# Fitting a nanobody to ClpS

A helical glutamate, flanked in sequence by an asparagine and a glycine, marks this site on the ATP-dependent Clp protease adapter protein ClpS from Chloroflexota. All structures and outcomes described here come from computation, not from measurement.

Target sequence: MYQTRMSVAHDTDIEKEQATRQDEAIEPRWKVIAHDDPVTTMEFVVRIMVQVFKKPHVFAEAIMWQVHNEGLSVVDTLPKTEAERRVKIATMAARLEGFPFRFTLEPAD

Starting nanobody: QLQLVESGGGLVQAGGSMRLSCAASRNIVRYTMGWHRQAPGKQRELVAKIGYRSIKYADSVKGRFTISRDNTKNTVYLQMNSLKVEDTAVYYCAAKNIITGKDYWGQGTQVTVSS

The two are predicted to dock like this:
Amino acid sequence: MYQTRMSVAHDTDIEKEQATRQDEAIEPRWKVIAHDDPVTTMEFVVRIMVQVFKKPHVFAEAIMWQVHNEGLSVVDTLPKTEAERRVKIATMAARLEGFPFRFTLEPAD
Amino acid sequence: QLQLVESGGGLVQAGGSMRLSCAASRNIVRYTMGWHRQAPGKQRELVAKIGYRSIKYADSVKGRFTISRDNTKNTVYLQMNSLKVEDTAVYYCAAKNIITGKDYWGQGTQVTVSS
């Protein structure tokens, strides 16, 4: 059952400051890294960056070119749970179209 | 830390050839590798760089120099042909981490081209 609005407790300035510090300590950020392969098309890569990672088309094209030219690219930096969720969606979409396109996750620090 | 060690420099006559090597202390797959050079009294300049598919040369060395990499040996090479006195410099191996953007430099190897 959804117990709460998933919101941080609404408190005084002091309590907000403490809650903010605790949230920062609990939600680590991770880099989503996309990897080149010989099968996945450039068009598919751009489409995934726009549709799943919500990139403006210009940035999606830049990521695609970096994957092609450098073999990999940092797509985004996200909280770990969100990074895993988007990677799962993107990976499923790739497999449905027969592409071996893959991602890895690394701590941002 | 990534450590880079250049070798293969020395004295060579103009028109000759020389091959520089750069050994890395760890796997280089995630790095853009390159060679820079610095002649006496001049600023350090890019000679060549090599990524996964990208290769770039300075105009002054195109057609004479070839950069290559062997990721299984963690080594980068610079084949220098048709050498000119103007190629005399200290040659530095460089690496840029593709993920973090951090740069690493070797200590350099002297190349002297005599007329």
């Amino acid at each position: 059952m959804y117990q709460t609005r998933m919101s941080v407790a609404h408190d005084t300035d002091i309590e907000k400051e403490q809650a903010t510090r605790q949230d920062e300590a609990i939600e680590p950020r991770w880099k989503v890294i996309a990897h080149d392969d010989p099968v996945t098309t450039m068009e598919f890569v751009v489409r995934i960056m726009v549709q799943v990672f919500k990139k403006p088309h210009v940035f999606a094209e830049a990521i695609m070119w970096q994957v092609h030219n450098e073999g990999l690219s940092v797509v985004d930096t996200l909280p770990k749970t969100e990074a895993e969720r988007r990677v799962k969606i993107a990976t499923m979409a790739a497999r449905l179209e027969g592409f071996p396109f893959r991602f890895t996750l690394e701590p941002a620090d | 830390q990534l450590q880079l060690v250049e070798s293969g420099g020395g004295l060579v006559q103009a028109g000759g050839s020389m091959r520089l090597s750069c050994a890395a202390s760890r796997n280089i797959v995630r790095y853009t590798m390159g060679w820079h050079r610095q002649a006496p009294g001049k600023q350090r300049e890019l000679v060549a760089k090599i990524g996964y598919r990208s290769i770039k040369y300075a105009d002054s060395v195109k057609g004479r120099f070839t950069i290559s990499r062997d990721n299984t040996k963690n080594t980068v090479y610079l084949q220098m042909n048709s050498l000119k006195v103007e190629d005399t410099a200290v040659y530095y191996c460089a690496a840029k981490n593709i993920i973090t953007g951090k740069d690493y430099w070797g200590q350099g190897t002297q190349v002297t081209v005599s007329s």

Numbering runs sequentially along each chain, without an antibody scheme. The glutamate is target E70, and the site also takes in helical H68 and N69, loop residues D36 and G71, and strand residues K31, I33, L72, V74 and E106. Every substitution is made in the binder, on the best design so far, called the reference.

## S54->H + I99->R

What happens with histidine in CDR2 and arginine in CDR3?

Prediction: The modelled interface deteriorates. In the reference, binder S54 hydrogen-bonds to target E70, and I99 rests against target K31, I33, L72 and V74. The variant cannot be placed reliably. Arginine may suit that largely nonpolar patch poorly, though either substitution could be responsible.

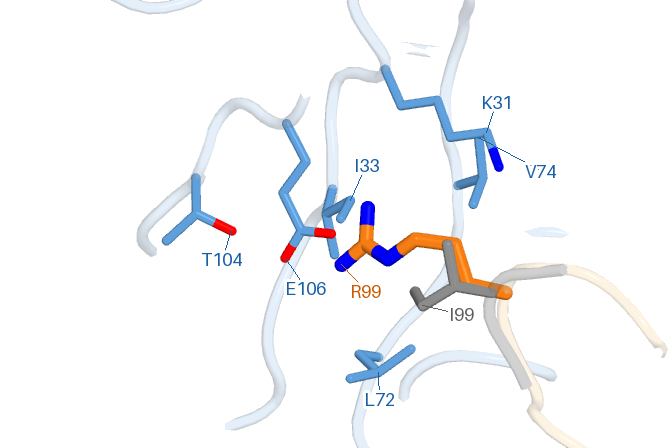
I99->R overlaid on the reference pose near target K31, I33, L72 and V74, with the old side chain gray, the new one orange and target residues blue. In every panel, a dashed line is a polar contact in that particular model; the description keeps to bonds found in a majority of the models.

## I98->L + I99->L

How do leucines compare with these CDR3 isoleucines?

Prediction: With leucines, the modelled interface deteriorates. Both binder isoleucines touch target L72, whereas the variant's pose is uncertain. Leucine keeps the size and hydrophobicity but branches differently, so shape probably matters at one or both positions.

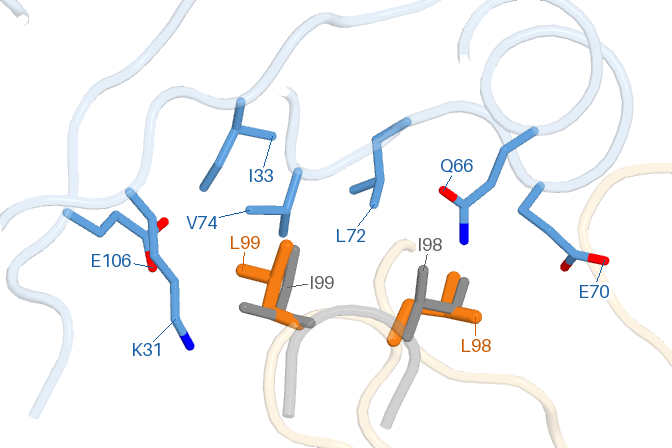
I98->L + I99->L beside target I33, L72 and V74.

## T32->N + Y52->R

What follows from asparagine in CDR1 and arginine in CDR2?

Prediction: The modelled interface deteriorates here too. Binder T32 originally hydrogen-bonds to target E70, while Y52 hydrogen-bonds to target D36 and lies along N69, E70 and G71. Arginine might seem suited to this acidic region, but no dependable pose emerges to explain the result.

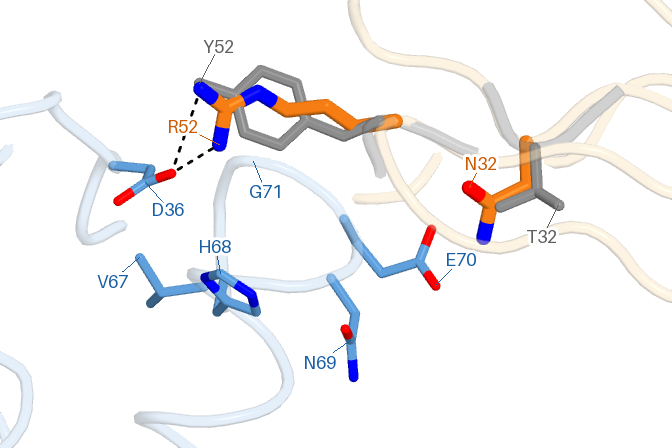
T32->N + Y52->R with target D36, N69, E70 and G71.

## Y52->K + I99->V

How does the design fare with lysine in CDR2 and valine in CDR3?

Prediction: The modelled interface is essentially unchanged, and the starting design remains the reference. Binder K52 replaces tyrosine's hydrogen bond to target D36 with a salt bridge, and binder S54 gains contact with target N69. The shorter V99 keeps target K31, I33 and V74 but loses L72. Gains and losses may cancel.

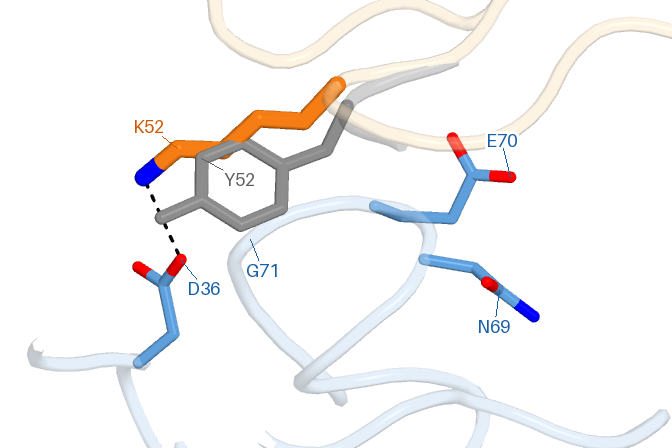
Y52->K near target D36 and E70, with the old binder overlaid on the new pose.

## T32->R + Y52->K

What if the same lysine is paired with arginine in CDR1?

Prediction: The modelled interface improves greatly, and this variant becomes the reference. Salt bridges replace hydrogen bonds, joining binder R32 to target E70 and binder K52 to target D36. K52 also preserves the backbone hydrogen bond to target N69. Matching these acidic residues with long, positive side chains plausibly explains the pair's gain.

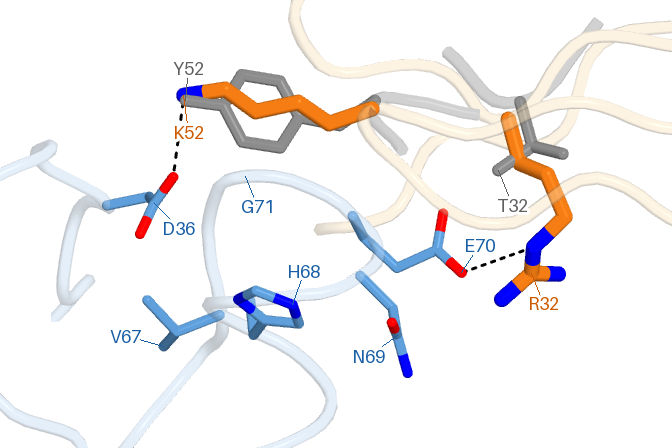
T32->R + Y52->K beside target D36, N69 and E70.

## G51->S + I99->E

What do serine in CDR2 and glutamate in CDR3 do?

Prediction: The modelled interface deteriorates sharply. Binder G51 only grazes target N69 and E70, while I99 covers the strand patch around target I33. No reliable pose results. A carboxylate may be costly to bury there, and serine may crowd its loop.

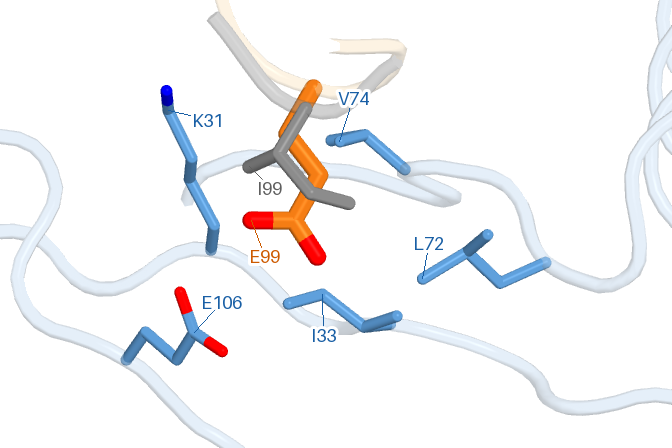
I99->E overlaid on the reference pose near target K31, I33, L72 and V74.

## R30->T + K52->H

How do threonine in CDR1 and histidine in CDR2 fare?

Prediction: Together they make the modelled interface deteriorate severely. In the reference, binder R30 forms a salt bridge with target E106, as K52 does with target D36. The new contacts are uncertain, but shorter, largely uncharged residues are unlikely to replace those pairings.

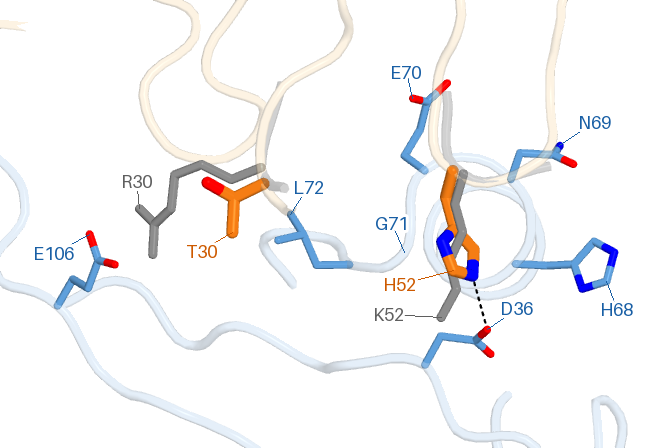
R30->T + K52->H with target D36, E70, L72 and E106.

## R30->T + K102->E

What if that threonine comes with a charge reversal in CDR3?

Prediction: Again the modelled interface deteriorates greatly, leaving no trustworthy pose. Binder K102 has no lasting target contact in the reference, so losing R30's bridge to target E106 is the simpler explanation. The charge reversal could still contribute.

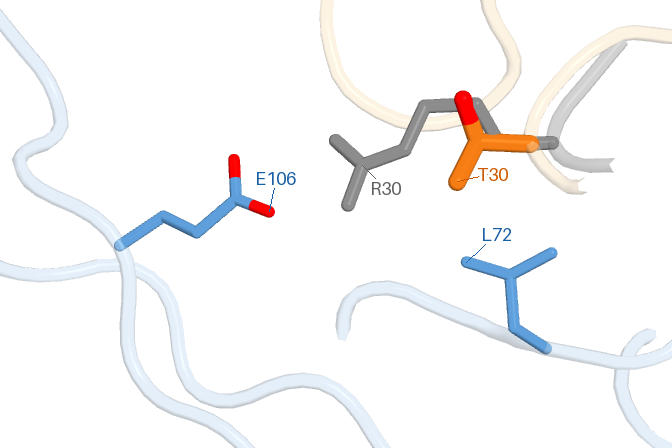
R30->T beside target L72 and E106.

## R32->H

How does histidine compare with arginine at this CDR1 position?

Prediction: This substitution alone makes the modelled interface deteriorate steeply. Binder R32 pairs with target E70, whereas the histidine variant finds no convincing placement. Histidine probably lacks the reach and steady positive charge for that role.

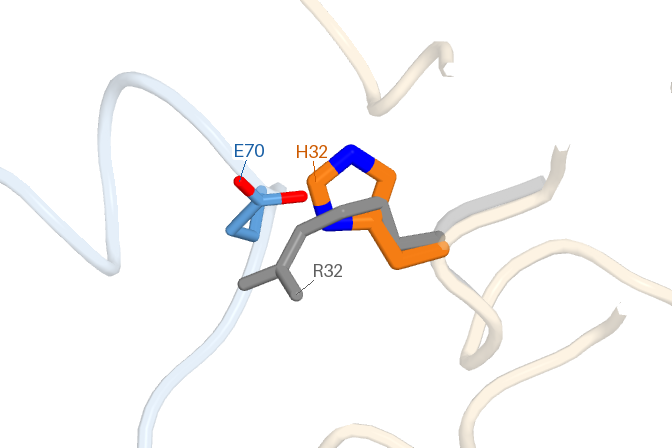
R32->H next to target E70.

## I99->Y

What does an aromatic ring do at this CDR3 position?

Prediction: The modelled interface deteriorates by a wide margin. Binder I99 nestles among target K31, I33, L72 and V74, but with tyrosine the pose is unresolved. The patch may lack room for a large ring with a polar tip.

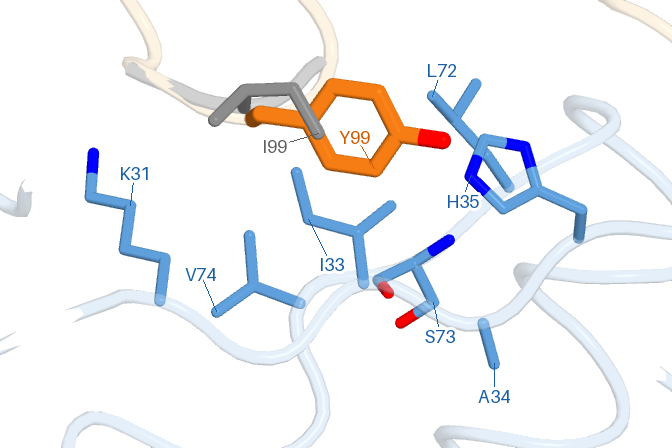
I99->Y overlaid on the reference pose near target K31, I33, L72 and V74.

## R30->T + I55->T

What comes of threonines in both CDR1 and CDR2?

Prediction: The modelled interface deteriorates heavily. Binder T30 still touches target L72 but loses the bridge to E106, and binder S54 loses its hydrogen bond to target E70. Position 55 has no persistent contact before or after. The recurring losses with T30 suggest that arginine matters, although this substitution is never tested alone.

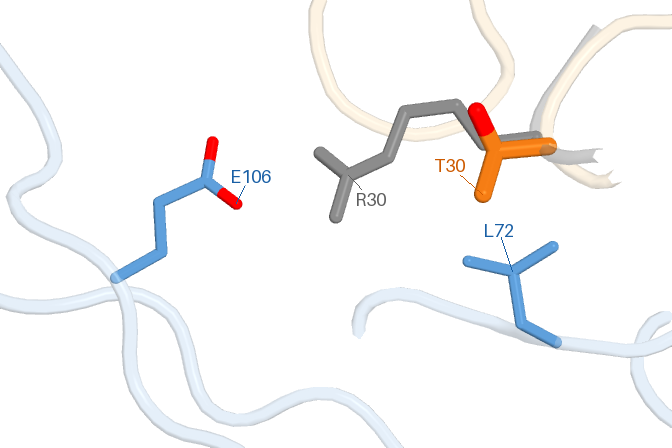
R30->T with target L72 and E106.

## N97->D

What is the effect of turning a CDR3 amide into an acid?

Prediction: The modelled interface improves, and D97 joins the reference. Neither residue makes steady contact with the target. Nearby, binder I99 trades packing against target K31 for packing against E106. A small loop adjustment is possible, but the contacts do not clearly explain the gain.

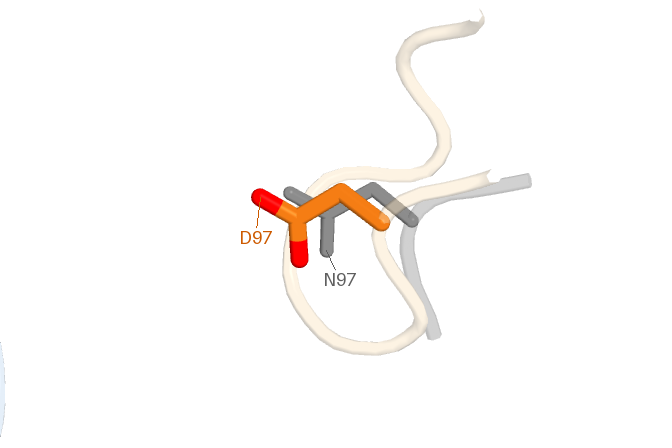
N97->D, with no target residue close enough to be drawn.

## G51->H + K52->S

How does CDR2 respond to adjacent histidine and serine?

Prediction: The modelled interface deteriorates drastically, and the pose becomes uncertain. Serine cannot reproduce binder K52's salt bridge to target D36. Histidine may also be too bulky where binder G51 skims target N69 and E70.

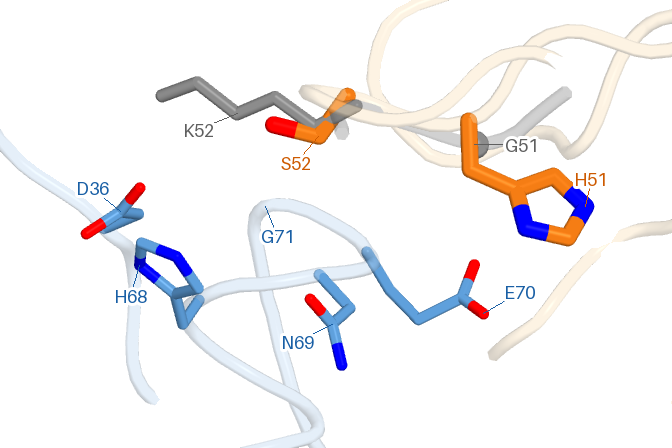
G51->H + K52->S near target D36, N69 and E70.

## V29->I + K52->H

What happens when histidine at 52 accompanies isoleucine in CDR1?

Prediction: The modelled interface deteriorates. Binder position 29 only brushes target E70 and L72 either way. H52 still lies against target E70 and G71 but offers D36 a hydrogen bond instead of a salt bridge, and binder S54 loses a backbone hydrogen bond to target N69. These CDR2 changes are the likelier cause.

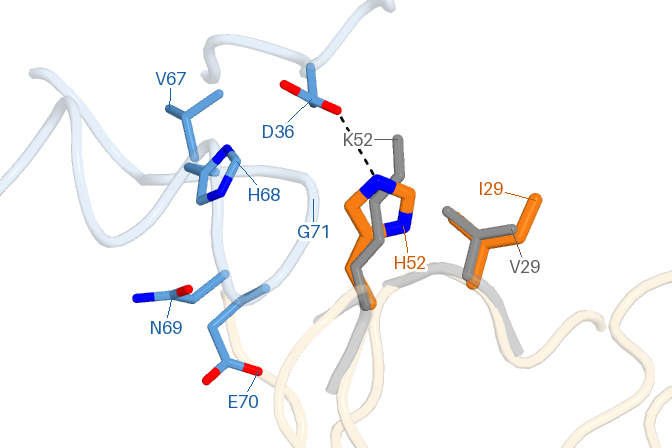
V29->I + K52->H with target D36, N69, E70 and G71.

## S54->Y + K56->E

What do tyrosine and a charge reversal do in CDR2?

Prediction: The modelled interface improves, and both substitutions enter the reference. Binder Y54 gives up serine's hydrogen bond to target E70, keeps the backbone bond to target N69 and adds packing against that residue. Position 56 makes no stable target contact either way. The ring's broad surface may help, but so may the altered charge.

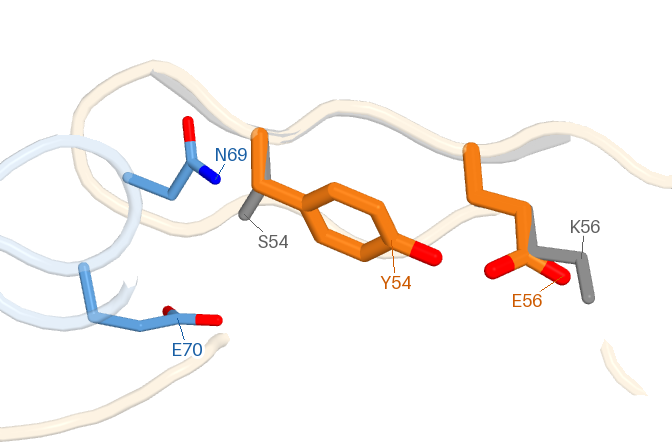
S54->Y + K56->E with target N69 and E70.

## R32->K + Y54->I

How do lysine in CDR1 and isoleucine in CDR2 compare with the reference?

Prediction: The modelled interface deteriorates strongly. Binder K32 retains the salt bridge to target E70, but binder I98 loses contact with that glutamate. I54 still touches target N69, now without the backbone hydrogen bond. Either substitution may disturb the geometry, even with the charge preserved.

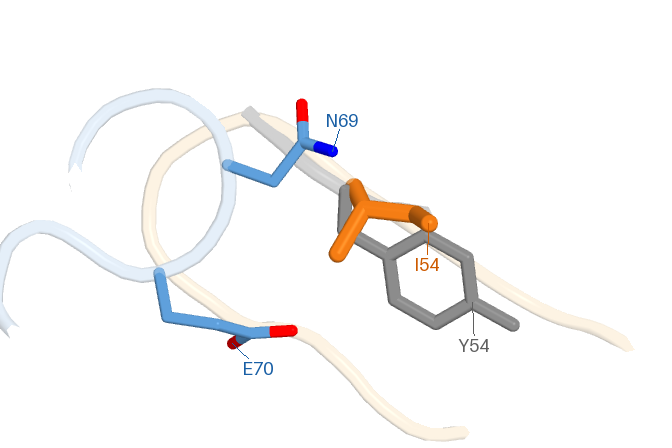
Y54->I beside target N69 and E70.

## What the predictions favor

The best design carries T32->R + Y52->K + S54->Y + K56->E + N97->D. Its modelled interface is confidently placed and improves greatly on the start.

Final sequence: QLQLVESGGGLVQAGGSMRLSCAASRNIVRYRMGWHRQAPGKQRELVAKIGKRYIEYADSVKGRFTISRDNTKNTVYLQMNSLKVEDTAVYYCAAKDIITGKDYWGQGTQVTVSS

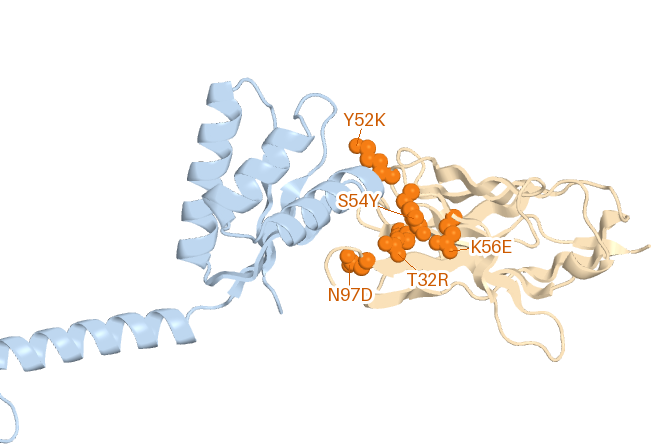
The whole final complex, with the target pale blue, the binder pale orange and side chains that differ from the start as orange spheres.

The predictions favor long, positive side chains facing the target's acids: binder R30 at target E106, R32 at E70, and K52 at D36. Binder R53, never varied, also engages target D36 and H68. The CDR2 backbone hydrogen-bonds to target N69, with Y54 packed alongside. Compact, beta-branched I98 and I99 suit the strand surface around target L72, while the added acids, D97 and E56, sit outside steady contact.

The models argue against shortening or neutralizing the basic residues at binder positions 30, 32 and 52, enlarging G51, and putting charged or aromatic residues at 99. Of these cautions, only histidine at 32 and tyrosine at 99 are tested alone, and the rest are inferred from paired substitutions.